# Substitutions in a minibinder against a phosphatidylglycerol/phosphatidylinositol transfer protein

The surface this minibinder covers is made up of a proline-rich loop, neighboring strands and a short helical stretch on the phosphatidylglycerol/phosphatidylinositol transfer protein of Claviceps. All structures and binding effects described here are computed, and none has been tested by experiment.

Target sequence: MKISTILSALTVMGTVNPVRAVNAKNIVFNIEGCPDSAPVCIFQLGQKASLEVSFKTISTFTSTHLTMSGRYGPTRVPIPLIPTEACDTWGLQCPSEAGAQQTLKIEVPIPRKGWLRGQFELQMKLYDGKRDLLLCKTFPVEI

Starting binder sequence: GELERIMIFIIAGVGSPEEALRKMREWARENGYDPDVDWADVQILVLRDEPNFFIIFLRRPKRQ

The binder's first strand runs alongside the target, with binder Ile8, Ile10 and Ala12 forming backbone hydrogen bonds to target Pro78, Pro80 and Ile82. Its first helix and its second and third strands supply further contacts. Each trial is compared with the parent, the best design up to that point.

## 1. Phe9 to Tyr

Changing Phe9 to Tyr in the binder's first strand is predicted to be severely damaging. Phenylalanine rests against target Pro80 and Ile82, whereas the variant cannot be placed reliably on the target. The added hydroxyl may be costly to bury against these nonpolar residues. The starting design remains the parent.

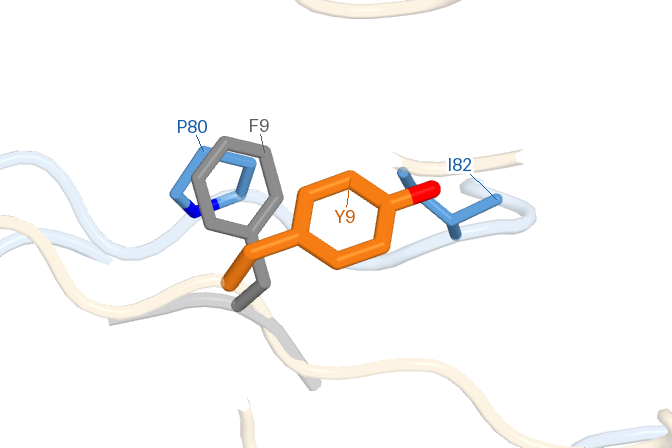
Phe9 to Tyr is overlaid on the parent's pose near target Pro80 and Ile82, with the old side chain gray, the new one orange and target residues blue. Only one of the repeated predictions is pictured each time, with dashes for its possible hydrogen bonds; the text counts only contacts that most of the models share.

## 2. Ile11 to Phe

With Ile11 to Phe, also in the first strand, predicted affinity falls sharply. Isoleucine touches target Ile82, but the variant has no dependable binding geometry. A rigid aromatic ring may need more room than this site offers, and the parent keeps isoleucine.

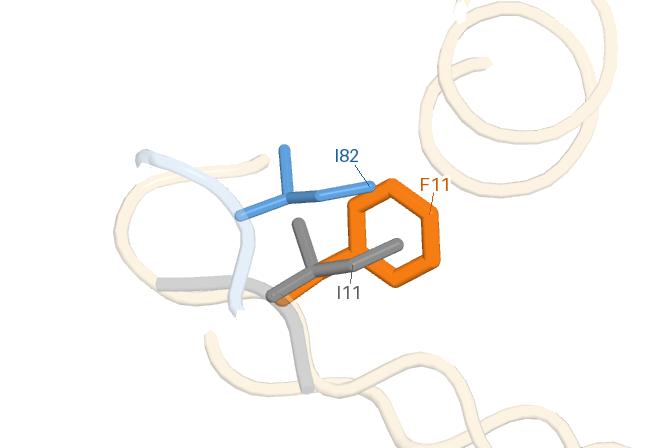
Ile11 to Phe is shown beside target Ile82.

## 3. Phe9 to Ala

The substitution Phe9 to Ala is predicted to be tolerated. Alanine only grazes target Pro80 and no longer reaches Ile82. Elsewhere, some contacts with target Lys48, Ile79 and Trp90 disappear, while binder Phe53 gains target Pro109. The ring appears dispensable, which suggests that tyrosine's trouble lies in its hydroxyl. The parent is unchanged.

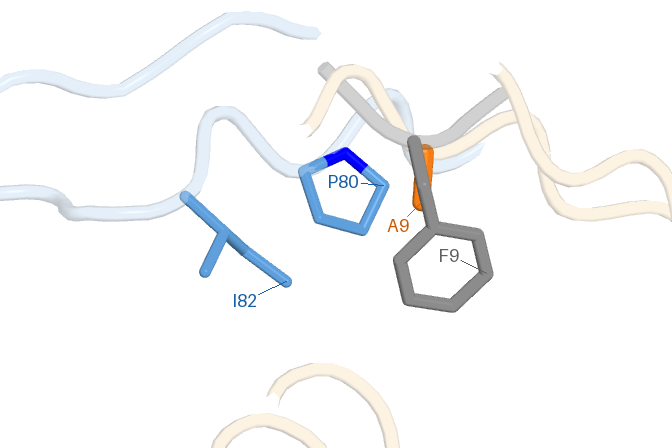
Phe9 to Ala is shown with target Pro80 and Ile82.

## 4. Ile10 to Val and Phe54 to Tyr

Together, Ile10 to Val and Phe54 to Tyr leave predicted affinity about level. Valine keeps the first strand's backbone hydrogen bonds to target Pro80 and Ile82 and still touches Leu81, but loses Ile79, Trp90 and Ile106. In the third strand, tyrosine gives up phenylalanine's contacts with target Val108 and Pro109. The contacts do not explain why these losses cost so little. Neither substitution is kept.

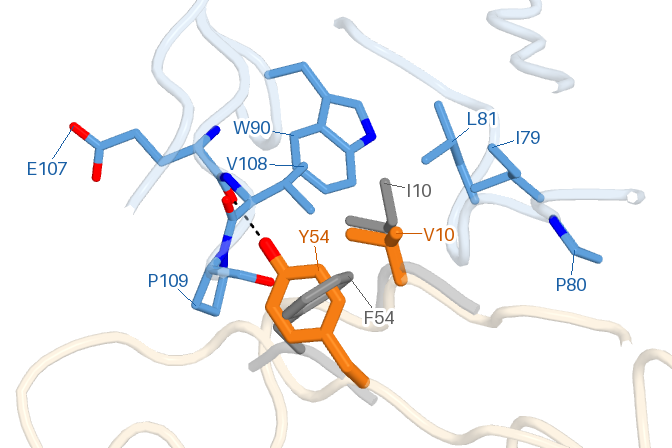
Ile10 to Val and Phe54 to Tyr appear among target residues including Ile79, Leu81, Trp90, Val108 and Pro109.

## 5. Trp27 to Met

The variant with Trp27 to Met, in the first helix, is predicted to bind worse. Both side chains lie against target Pro80 and Ile82, although binder Leu47 loses target Lys48. A broad indole ring probably covers this nonpolar patch better than a slender, flexible methionine. Tryptophan stays.

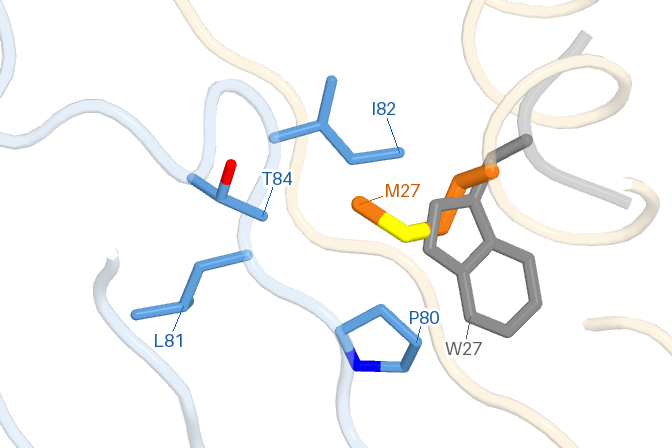
Trp27 to Met is shown with target Pro80, Leu81, Ile82 and Thr84.

## 6. Arg5 to Ile

With Arg5 to Ile in the first strand, predicted affinity rises greatly. Arginine has no consistent partner on the target, while isoleucine lightly brushes target Val77 and Trp115. Binder Glu50 gains target Pro109, and binder Phe53 gains target Val108 and Pro109. Meanwhile, binder Leu3, Glu4 and Ile10 lose target Tyr72, Thr75 and Trp90, respectively.

The direct contact seems too light to explain so large an effect. Isoleucine is nonpolar and favors strand geometry, so it may help the whole binder settle against this surface. This variant becomes the parent.

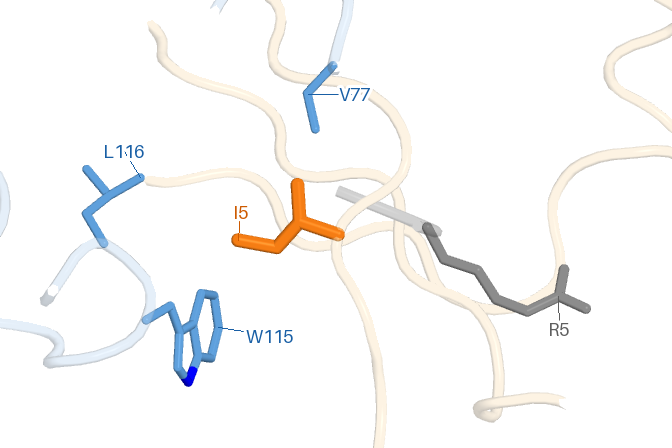
Arg5 to Ile is shown near target Val77, Trp115 and Leu116.

## 7. Gln43 to Trp

Changing Gln43 to Trp in a binder loop is predicted to destabilize the complex. Glutamine already touches target Trp115, and tryptophan does the same without adding a partner. Its bulk may be awkward here, though the contacts give no clear cause. The parent keeps glutamine.

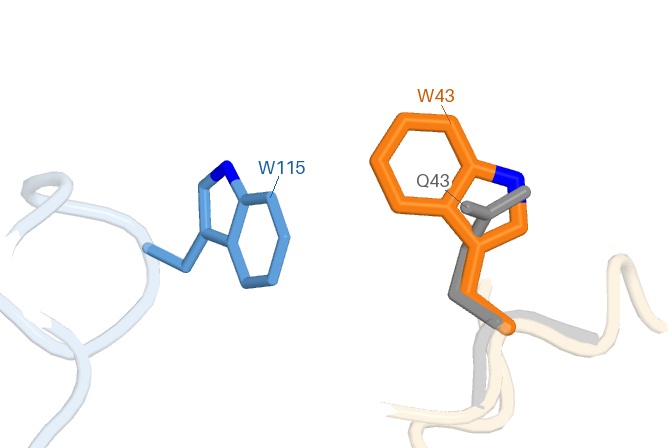
Gln43 to Trp appears beside target Trp115.

## 8. Ile11 to Val

Ile11 to Val makes little difference to predicted affinity. Valine preserves the contact with target Ile82, suggesting that a compact, branched side chain is enough at this strand position. The parent stays as it is.

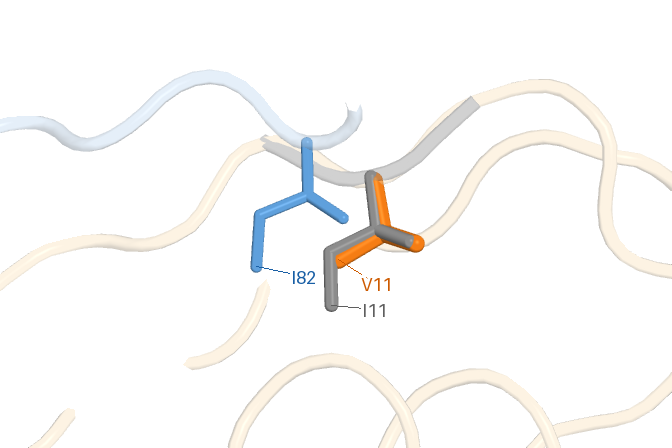
Ile11 to Val is drawn with target Ile82.

## 9. Ile11 to Trp

The variant carrying Ile11 to Trp is predicted to bind far worse. Where isoleucine sits against target Ile82, tryptophan leaves the binder's placement uncertain. Taken with phenylalanine and valine, this points to a size limit at position 11. The substitution is dropped.

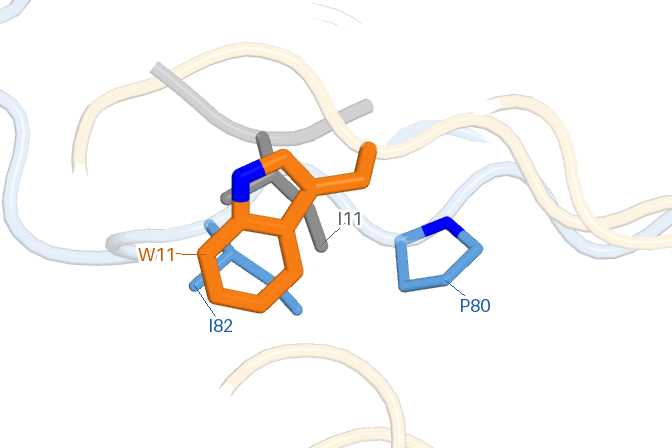
Ile11 to Trp is shown near target Pro80 and Ile82.

## 10. Phe53 to Leu

In the third strand, Phe53 to Leu is predicted to be tolerated. Leucine retains target Pro109 but loses Val108, and binder Arg59 loses target Trp115. A smaller hydrophobic side chain apparently suffices, but it brings no advantage and is not carried forward.

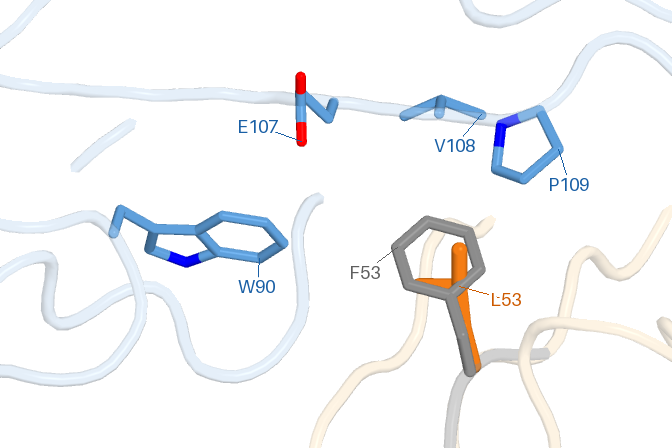
Phe53 to Leu appears with target Trp90, Glu107, Val108 and Pro109.

## 11. Met24 to Asp and Arg59 to His

Combining Met24 to Asp with Arg59 to His is predicted to destabilize the complex severely. In the parent, Met24 in the first helix just reaches target Ile82, and Arg59 in the third strand lies against target Trp115. The variant yields no trustworthy arrangement. Aspartate could disturb the helix or put charge in a nonpolar setting, and histidine lacks arginine's reach, but their effects cannot be separated. Both are discarded.

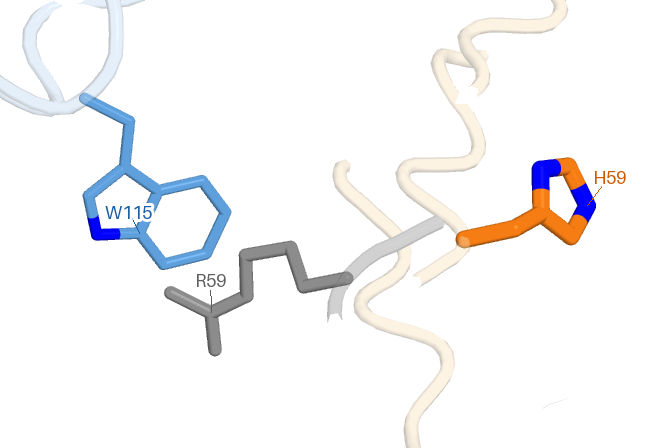
Arg59 to His is overlaid on the parent's pose beside target Trp115.

## 12. Ile10 to Trp and Trp27 to Ile

When Ile10 to Trp is paired with Trp27 to Ile, predicted affinity falls steeply. Binder Trp10 keeps the backbone hydrogen bonds and the contacts with target Ile79, Leu81 and Val108, and adds a hydrogen bond to the backbone of target Pro109. Binder Ile27 still touches target Pro80 and Ile82. These contacts do not account for the fall, which might reflect crowding at position 10, thinner coverage at position 27, or both. The parent is retained.

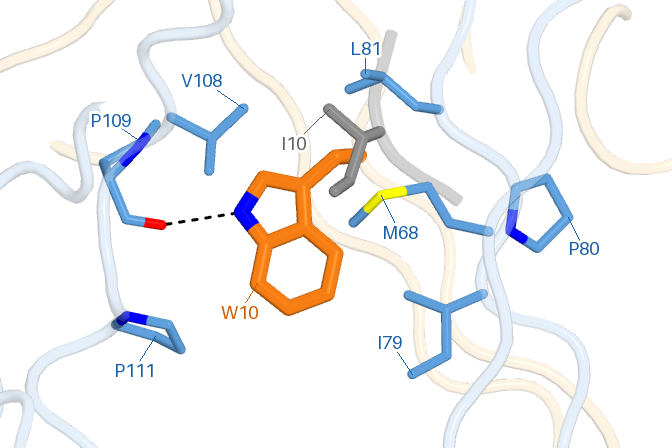
Ile10 to Trp is shown among target residues including Ile79, Leu81, Val108 and Pro109.

## 13. Gln43 to Lys and Leu45 to Pro

The loop substitutions Gln43 to Lys and Leu45 to Pro are together predicted to be advantageous. Lysine gives up glutamine's contact with target Trp115, while position 45 switches from target Pro111 to Trp115. Binder Leu47 moves from target Pro109 to Pro111, and binder Ile10 loses target Leu81.

Proline may stiffen the loop, and its ring often sits well on an aromatic face, but neither substitution is tested alone. Both pass into the new parent.

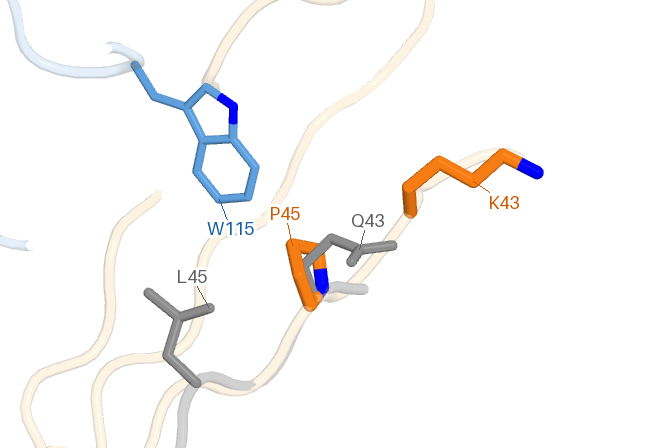
Gln43 to Lys and Leu45 to Pro are shown near target Trp115, with the old binder laid onto the new pose.

## 14. Asp49 to Met

In the second strand, Asp49 to Met is predicted to stabilize the complex. Aspartate touches only target Pro109, whereas methionine spans Pro109 and Pro111. Proline rings offer a carboxylate no hydrogen bond donor, so a longer, nonpolar side chain plausibly suits them better. Methionine joins the parent.

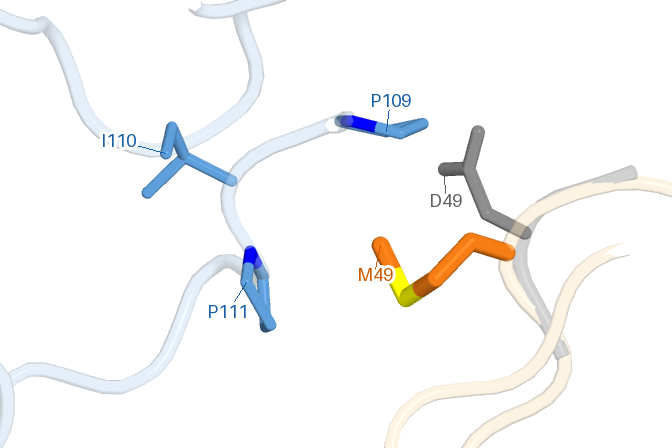
Asp49 to Met is drawn with target Pro109, Ile110 and Pro111.

## 15. Met7 to Trp and Lys23 to Phe

A binder with both Met7 to Trp and Lys23 to Phe is predicted to bind worse. In the first strand, tryptophan meets target Pro78 and Pro80, as methionine does. In the first helix, phenylalanine makes fuller contact with target Ile82 than lysine. The contacts leave the decline unexplained, but they show that more nonpolar packing need not improve a prediction. Neither change is kept.

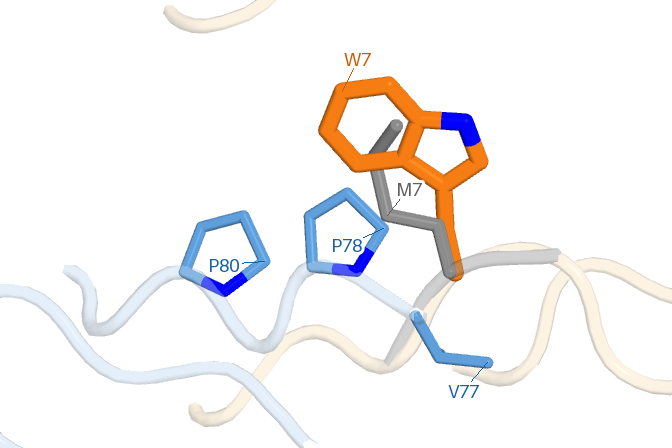
Met7 to Trp appears near target Val77, Pro78 and Pro80.

## 16. Ile8 to Leu

With Ile8 to Leu, predicted affinity holds about steady. Both residues touch target Ile79 and form a backbone hydrogen bond with target Pro78. This first-strand site seems to accept either branching pattern, and the parent keeps isoleucine.

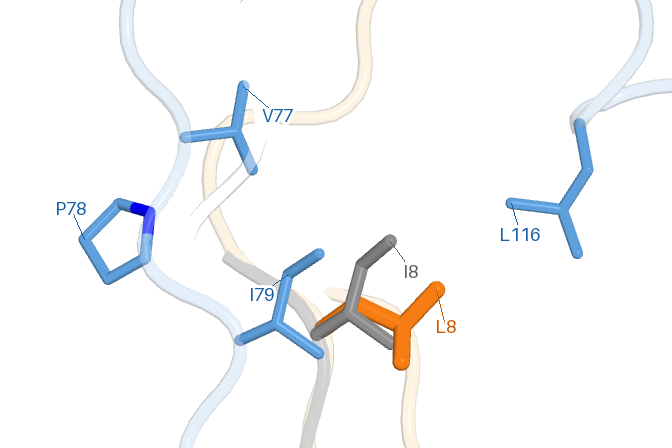
Ile8 to Leu is shown with target Val77, Pro78, Ile79 and Leu116.

## 17. Ile5 to Trp

The substitution Ile5 to Trp is predicted to be damaging. Tryptophan keeps isoleucine's contact with target Trp115 and adds Tyr72 and Val77. Binder Ile10 regains target Leu81, but binder Met7 loses target Pro80 and binder Phe53 loses target Trp90. The large ring may win local contacts by shifting the rest of the binder. Isoleucine stays.

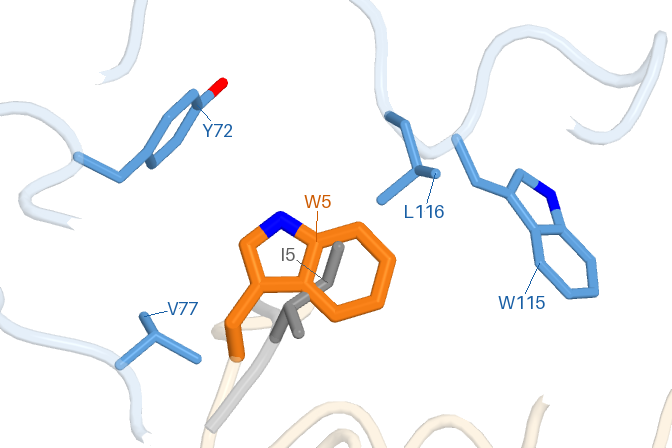
Ile5 to Trp is drawn among target Tyr72, Val77, Trp115 and Leu116.

## 18. Phe57 to Ile

Changing Phe57 to Ile in the third strand is predicted to be roughly neutral. Isoleucine loses target Pro111 but remains against Trp115 and Leu116, so nonpolar contact with this helical stretch may matter more than aromaticity. The parent is unchanged.

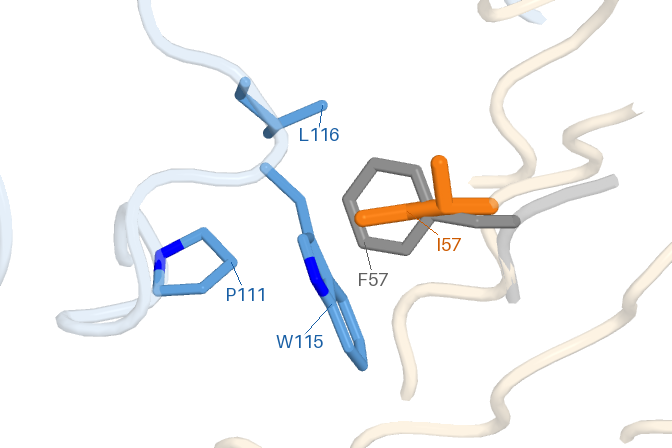
Phe57 to Ile is shown with target Pro111, Trp115 and Leu116.

## The resulting design and what the target wants

The best design is the variant from trial 14, carrying Arg5 to Ile, Gln43 to Lys, Leu45 to Pro and Asp49 to Met. It is predicted to bind far better than the starting design, and its interface is modeled with confidence.

Final binder sequence: GELEIIMIFIIAGVGSPEEALRKMREWARENGYDPDVDWADVKIPVLRMEPNFFIIFLRRPKRQ

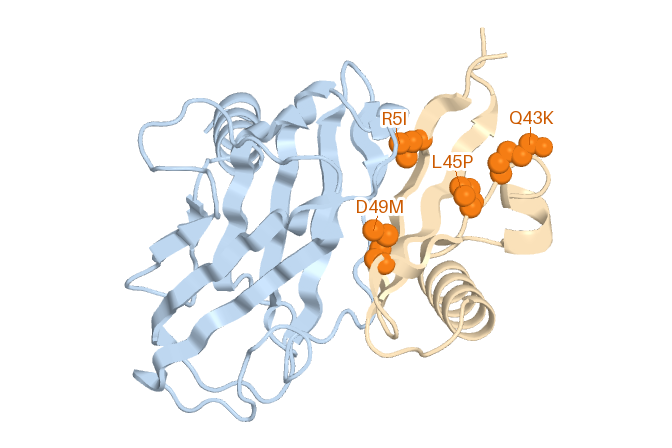
The whole final complex is shown with the target pale blue, the binder pale orange and side chains that differ from the start as orange spheres.

The predictions favor a first strand that pairs with the target backbone at Pro78, Pro80 and Ile82 through binder positions 8, 10 and 12, surrounded by nonpolar side chains of suitable size. Binder position 5 prefers isoleucine to arginine or tryptophan. Position 8 accepts isoleucine or leucine, position 9 phenylalanine or alanine, and position 11 isoleucine or valine. At helix position 27, tryptophan is favored over methionine for covering target Pro80 and Ile82.

Across the rest of the site, the models favor mostly hydrophobic coverage of target Pro109, Pro111 and Trp115. Binder position 49 prefers methionine to aspartate, Phe53 and Phe57 can each give way to a smaller hydrophobic residue, and Lys43 with Pro45 is favored as a pair. Binder Leu47, Ile55 and Arg59 add to this packing, and binder Glu50 forms a salt bridge with target Lys48.

The predictions argue against tyrosine at binder position 9, large aromatic rings at 11, and tryptophan at 5 or 43. They also disfavor Asp24 with His59, Trp10 with Ile27, and Trp7 with Phe23, though only as pairs. Overall, they favor nonpolar side chains that fit the available space over added bulk.